# Fitting a helical minibinder to an odorant binding protein

A protein surface that mixes greasy side chains with charges and exposed backbone poses a chemical puzzle: a binder must cover the nonpolar parts without stranding polar groups away from water. Such is the site considered here, on general odorant binding protein 2 from Grapholitini moths. Every structure and outcome below is a computed prediction, not a laboratory measurement.

Target: MALYWMVTVLLVVGGRMVDGTAEVMSLVTAHFGKALEQCREESQLSPEVLDEFHNFWREDFEVVHRELGCAIICMSNKFSLLQDDARMHHDNMHDYILSFPKGDVLSAKMVELIHNCEKQYDDISDDCSRVVKVAACFKVGATQAGIAPEVAMIEAVLEKY

Starting 63-residue binder: MSKEEQLKKFLKNKADALDVVIAYIEYSLENGASEEEAEETLDSFFENFKVNLKAFLKKLEAQ

Predicted complex (target, then binder):
Amino acid sequence: MALYWMVTVLLVVGGRMVDGTAEVMSLVTAHFGKALEQCREESQLSPEVLDEFHNFWREDFEVVHRELGCAIICMSNKFSLLQDDARMHHDNMHDYILSFPKGDVLSAKMVELIHNCEKQYDDISDDCSRVVKVAACFKVGATQAGIAPEVAMIEAVLEKY
Amino acid sequence: MSKEEQLKKFLKNKADALDVVIAYIEYSLENGASEEEAEETLDSFFENFKVNLKAFLKKLEAQ
């Protein structure tokens, strides 16, 4: 009996401690994803590969197509998120995430995850090929860290947006 | 890009982010969030906006 009460209290407190990060990532995804259609022709990204950007987060979506890397580069450039070498601009990424409520909680973790993924694939010279690998790595890392957004929340926000 | 155009782009991006935040608040109120929670979300947005604006203006002045 006492153990269940203690576990229940910890789950409620723990849930409160992490709710803000999934929420922020949902808002970031909704906002960032609006750039997809502006970038579709340049990247040659087919709707059959990815029709709505938030579907990136679905468990069954494989982050493998080079053209998605090209699209992400184009989208990132709309918000000045990349350096001249198509790697993340750390200060600009931080400032972008800070655009959203509780973005200060998420920004350090998101920048750290992306940076670590870029280090893993630093030897890939083709920017689009490298970026798709980095994106796949980030999706896994964000999921493991508990900051991956809920697709249903993103869809609900987009209906109001 | 001129300093004026950079400022307009910055403010446009923040206005677009606010539209996403408003959509989220509307959704959350329909799904049981309190007015207090909605106020906290807006307060967080504007506090972060103040930080971003100060940093942006510093970068603009350094050009």

The binder's first helix lies against target residues including Leu27, His31 and Tyr161, while its second follows the target from Asp95 to Lys102. Each mutant is made from, and compared with, the best design so far, called the template.

## Asn13→Ser/Asn52→His

Bearing Asn13→Ser/Asn52→His, the binder is predicted to bind far less strongly. Its residue 13 only grazes the target either way. Its His52 still touches target Asp95, but loses asparagine's hydrogen bond to that residue's backbone and its contact with target Leu98. Either mutation could be responsible.

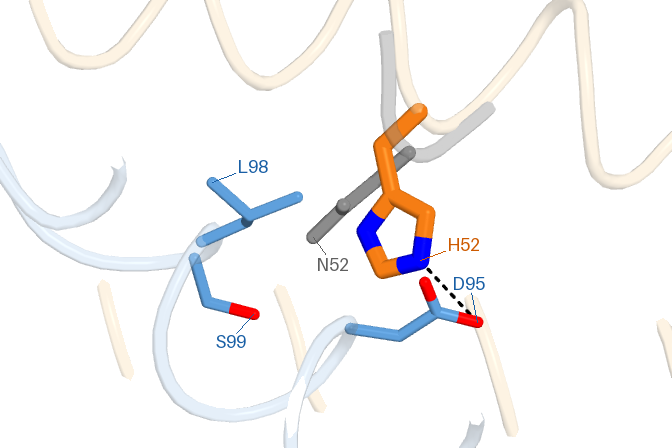
Asn52→His, with the old side chain gray, the new one orange, and target Asp95, Leu98 and Ser99 blue. Dashes in these pictures mark polar contacts in a single prediction; a bond that most other predictions lack is treated as absent in the text.

## Asn52→Tyr

In mutant Asn52→Tyr, predicted binding is diminished. The ring rests against target Asp95 and Leu98, but the backbone hydrogen bond disappears, suggesting that packing cannot replace it.

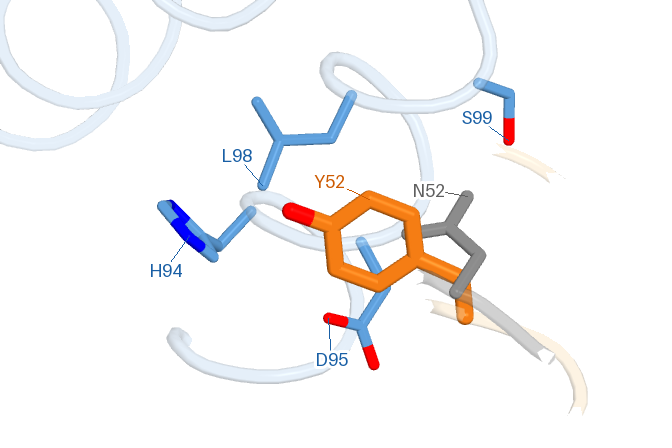
Asn52→Tyr beside target His94, Asp95, Leu98 and Ser99.

## Val20→Ile

Against the target, Val20→Ile is predicted to perform better than the template. Isoleucine keeps valine's contacts with target Leu27, His31 and Tyr161 and also reaches Ala30, so its extra carbon probably fills spare room. Binder Asp16 also gains a salt bridge to target Lys34. This mutant becomes the template.

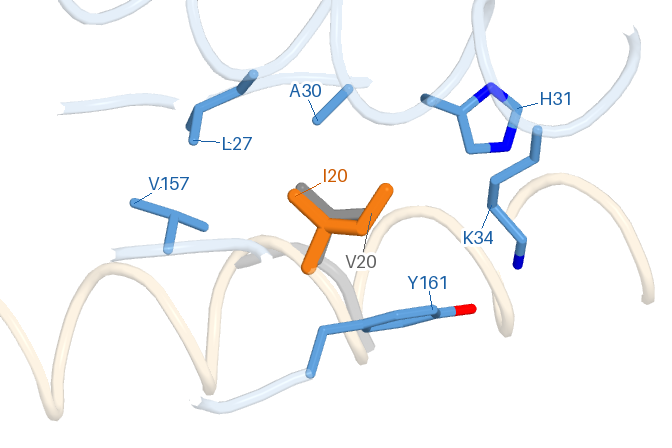
Val20→Ile among target Leu27, Ala30, His31 and Tyr161.

## Tyr27→Leu/Asn48→Tyr

With Tyr27→Leu/Asn48→Tyr, the binder is expected to bind much less strongly. Its Tyr27 spans target Met153, Ala156, Val157 and Lys160, whereas leucine reaches only Ala156. At binder position 48, tyrosine still meets target Leu98 but forfeits a hydrogen bond to the backbone of target Phe100. Both losses may matter.

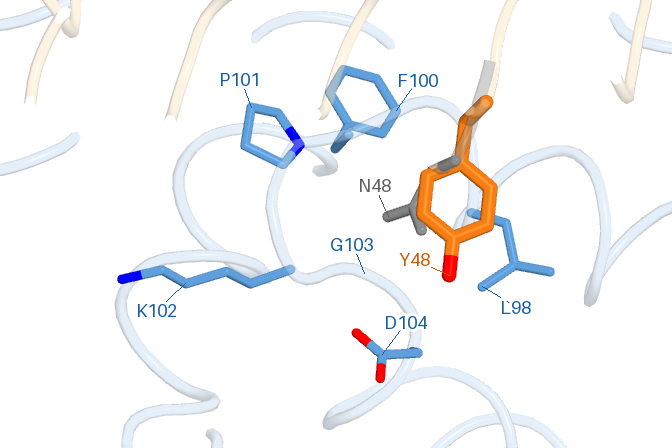
Asn48→Tyr beside target Leu98 and Phe100 through Asp104.

## Ala55→Ser

Mutant Ala55→Ser leaves predicted binding about the same. Neither side chain makes lasting contact with the target from this spot on the second helix, and the template keeps alanine.

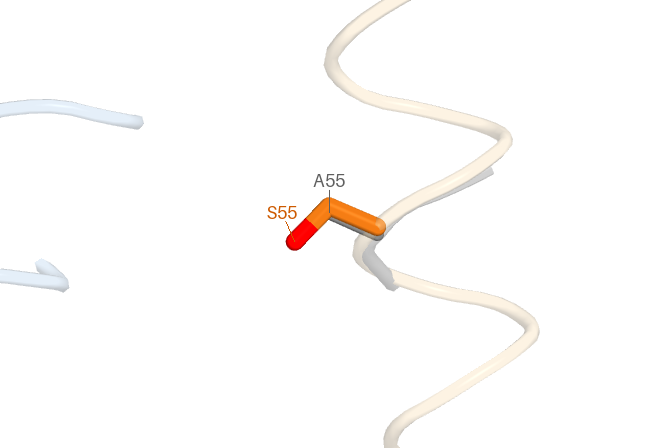
Ala55→Ser, with no target residue close enough to draw.

## Ala23→Asp

The Ala23→Asp mutant performs far worse than the template in the prediction. Alanine nestles against target Lys160 and Tyr161, while aspartate merely brushes target Val157. A nearby lysine might seem inviting, but the spot is probably too snug for a carboxylate that needs water.

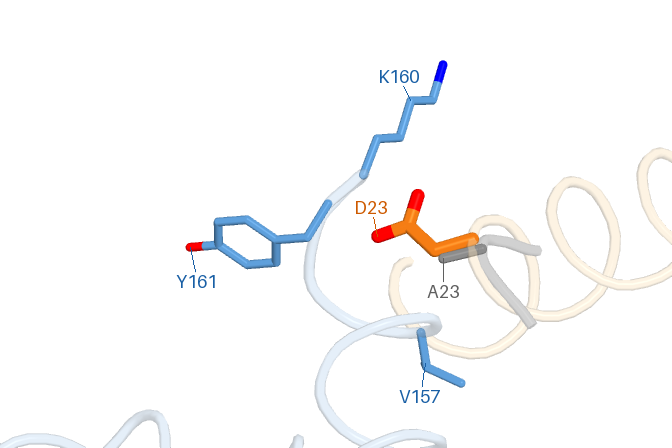
Ala23→Asp near target Val157, Lys160 and Tyr161.

## Asn52→Tyr on the Ile20 template

Carrying Asn52→Tyr alongside Ile20, the binder is predicted to bind less strongly. Tyrosine touches target Asp95, Leu98 and Ser99, yet again gives up the hydrogen bond to the Asp95 backbone. Broader contact apparently does not compensate.

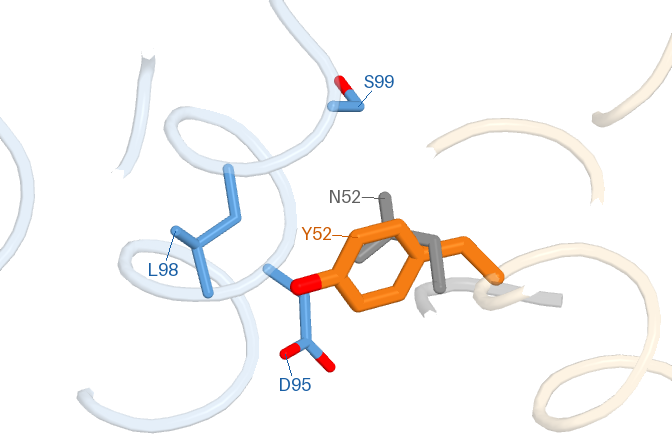
Asn52→Tyr with target Asp95, Leu98 and Ser99.

## Leu29→Ile

In mutant Leu29→Ile, computed binding is essentially preserved. Neither isomer engages the target steadily from this first-helix position, and the template stays as it is.

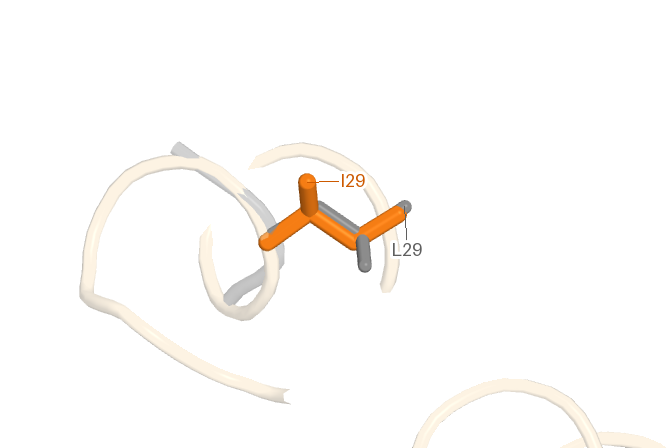
Leu29→Ile, with no target residue near enough to show.

## Ala17→Tyr

Against the target, Ala17→Tyr is predicted to fare far worse than the template. Alanine touches target Phe100, and tyrosine adds His31, Tyr96 and Ser99. However, binder Lys14 and Phe45 stop packing against target Ser99, and binder Lys9 loses its hydrogen bond to the backbone of target Lys78. The ring may be crowding out established contacts.

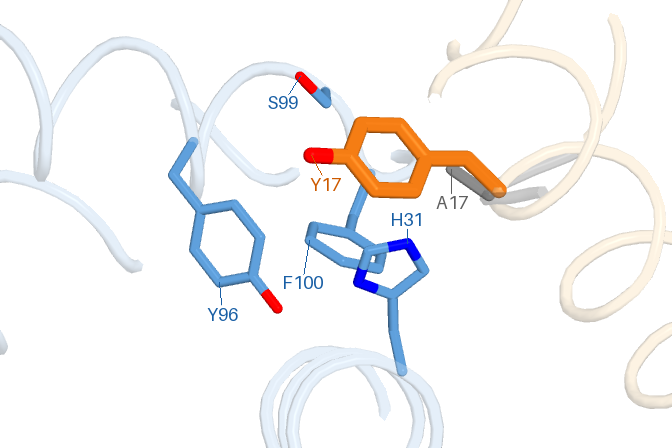
Ala17→Tyr among target His31, Tyr96, Ser99 and Phe100.

## Phe45→Tyr

Bearing Phe45→Tyr, the binder is predicted to bind more strongly, and the mutation joins the template. Both rings lie against target Ser99 and Pro101, so the contacts do not explain the gain. The hydroxyl may suit a partly exposed position, but no new hydrogen bond to the target appears.

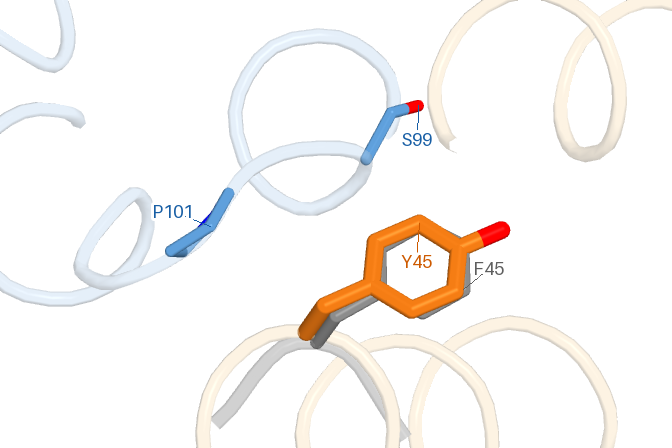
Phe45→Tyr beside target Ser99 and Pro101.

## Lys9→His/Lys14→Arg

Mutant Lys9→His/Lys14→Arg shows diminished binding in the model. Binder residue 9 only skims the target around Lys78 and Ser80 in either form, and arginine keeps lysine's packing and hydrogen bond with target Ser99. These contacts offer no clear reason for the decline.

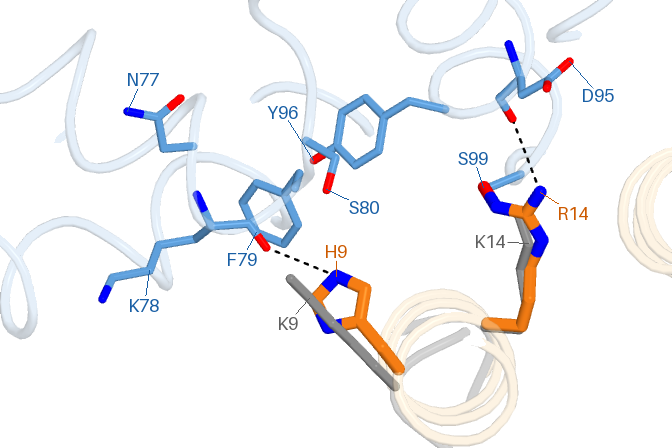
Lys9→His/Lys14→Arg near target Lys78, Phe79, Ser80 and Ser99.

## Glu26→Asp/Tyr45→Leu

The Glu26→Asp/Tyr45→Leu mutant is predicted to perform on par with the template. Binder Asp26 forms a salt bridge with target Lys160, which glutamate hardly reaches. Binder Leu45 keeps target Pro101 and trades Ser99 for Phe100. The effects could cancel or both be small, and neither mutation is kept.

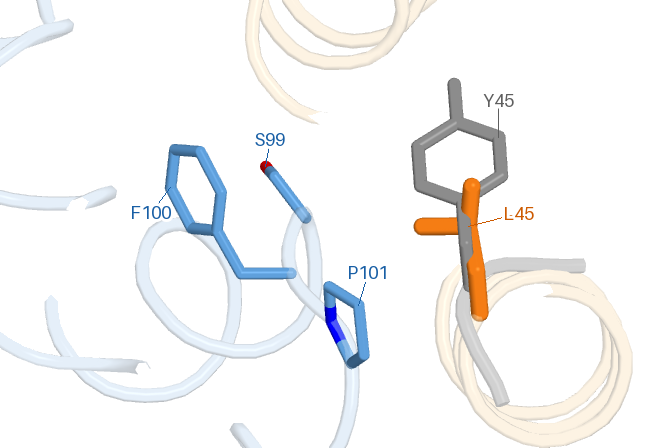
Tyr45→Leu beside target Ser99, Phe100 and Pro101.

## Asn52→Tyr on the Ile20/Tyr45 template

With Asn52→Tyr in this background, the binder is expected to bind far less strongly. The hydrogen bond to the target's Asp95 backbone vanishes again. Binder Tyr45 also leaves target Ser99, and binder Asn48 loses a hydrogen bond to target Asp104, suggesting a disturbance along the second helix.

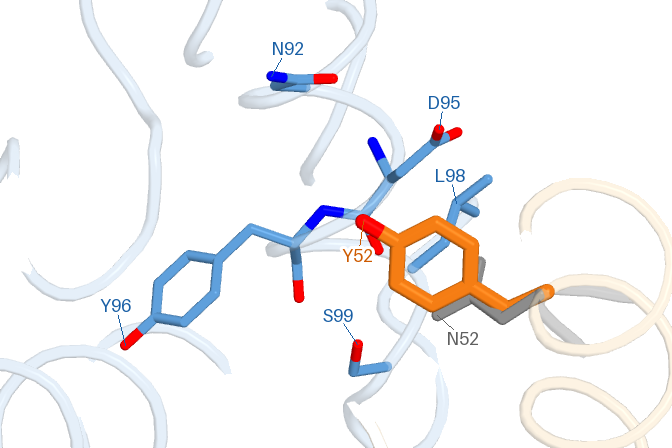
Asn52→Tyr near target Asn92, Asp95, Tyr96, Leu98 and Ser99.

## Ala17→Glu/Tyr27→Arg

In mutant Ala17→Glu/Tyr27→Arg, predicted binding is sharply diminished. Binder Glu17 hydrogen-bonds to target Ser99, while binder Lys14 loses its own hold there. Binder Arg27 gains a salt bridge to target Glu159 and a hydrogen bond to the Ala156 backbone, but abandons target Met153 and Val157. The new polar bonds probably cannot repay the lost packing and a charge placed against target Phe100, though the two mutations cannot be judged separately.

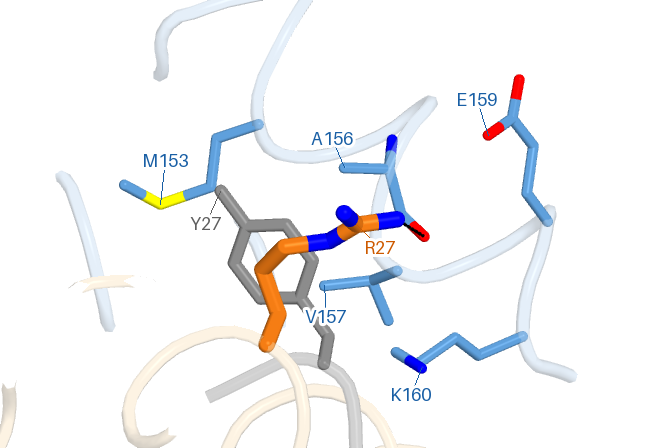
Tyr27→Arg with target Met153, Ala156, Val157, Glu159 and Lys160.

## Ser44→Glu

Against the target, Ser44→Glu is predicted to do worse than the template. Serine hydrogen-bonds to the backbone of target Lys102. Glutamate lies against target Pro101 and Lys102 with neither that bond nor a salt bridge, and binder Tyr45 loses its packing. A short side chain seems to fit this loop better.

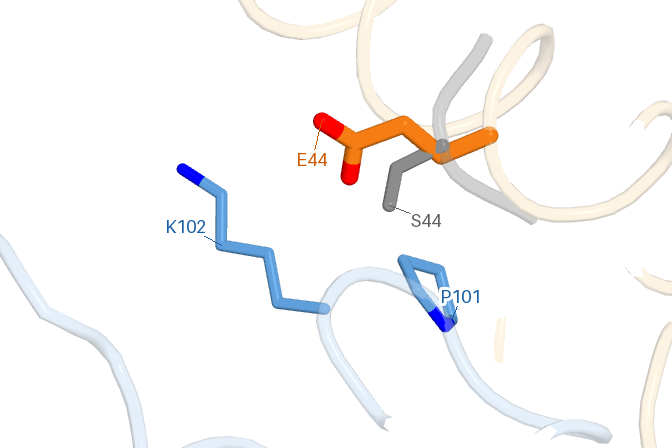
Ser44→Glu beside target Pro101 and Lys102.

## Phe46→Leu

Bearing Phe46→Leu, the binder has about the same predicted binding strength. Neither residue has a persistent target contact, and the template retains phenylalanine.

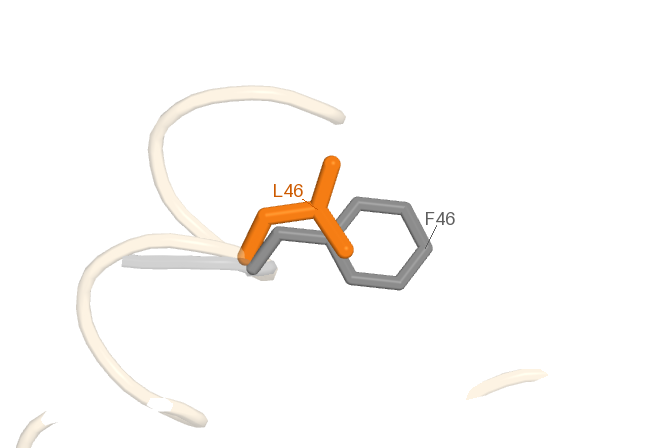
Phe46→Leu, with no target residue within drawing distance.

## Asn13→Ile/Ala55→Ser

In mutant Asn13→Ile/Ala55→Ser, predicted binding is enhanced, and both mutations are kept. Where asparagine only grazes target His31 and Phe79, isoleucine settles against the aromatic rings of target Phe79 and Tyr96. Binder Lys9 also gains contact with target Phe79 and a hydrogen bond to Ser80. The isoleucine is the likely cause, since binder Ser55 makes no steady contact and is neutral alone on an earlier template.

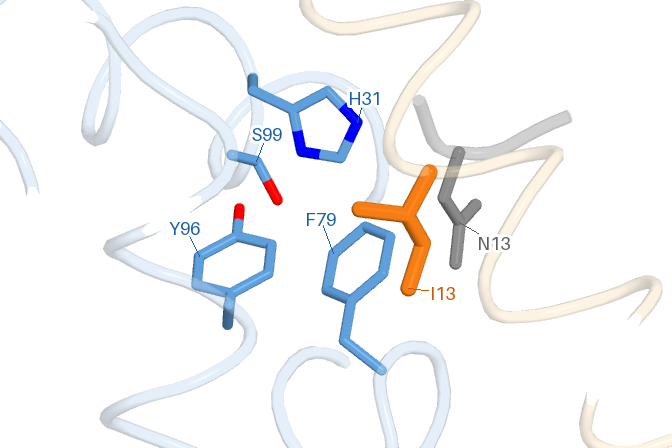
Asn13→Ile among target His31, Phe79, Tyr96 and Ser99.

## Asn13→Ile/Val20→Ile/Phe45→Tyr/Ala55→Ser

The best design carries these four mutations. It is predicted to bind far better than the starting binder, and its interface is modelled with confidence.

Final sequence: MSKEEQLKKFLKIKADALDIVIAYIEYSLENGASEEEAEETLDSYFENFKVNLKSFLKKLEAQ

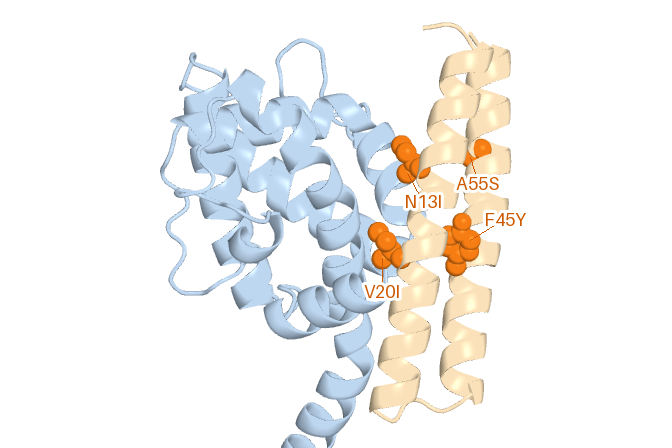
The final complex, with the target pale blue, the binder pale orange and the mutated side chains as orange spheres.

## What this target wants

On the binder's first helix, the predictions favor nonpolar side chains sized to the available space. Isoleucine at 13 meets target Phe79 and Tyr96, and isoleucine at 20 fits among target Leu27, Ala30, His31 and Tyr161. Binder positions 17 and 23 do best as alanine among the residues tried. Binder Tyr27 covers the target from Met153 to Lys160 and looks worth keeping, although it is only ever replaced in double mutants.

On the second helix, the predictions favor tyrosine over phenylalanine at 45, against target Ser99 and Pro101, with compact hydrogen-bonding residues around it. Binder Ser44 pairs with the backbone of target Lys102, binder Asn52 with target Asp95, and binder Asn48, never tested alone, with the backbone of target Phe100.

The changes to avoid, by these predictions, are a bulky ring at binder position 17 or 52 and an acid at 23 or 44, even with a target lysine close by. Conservative swaps at binder positions 29, 46 and 55, outside the interface, make little predicted difference. Extra contacts appear to help mainly when the existing hydrogen bonds and packing survive.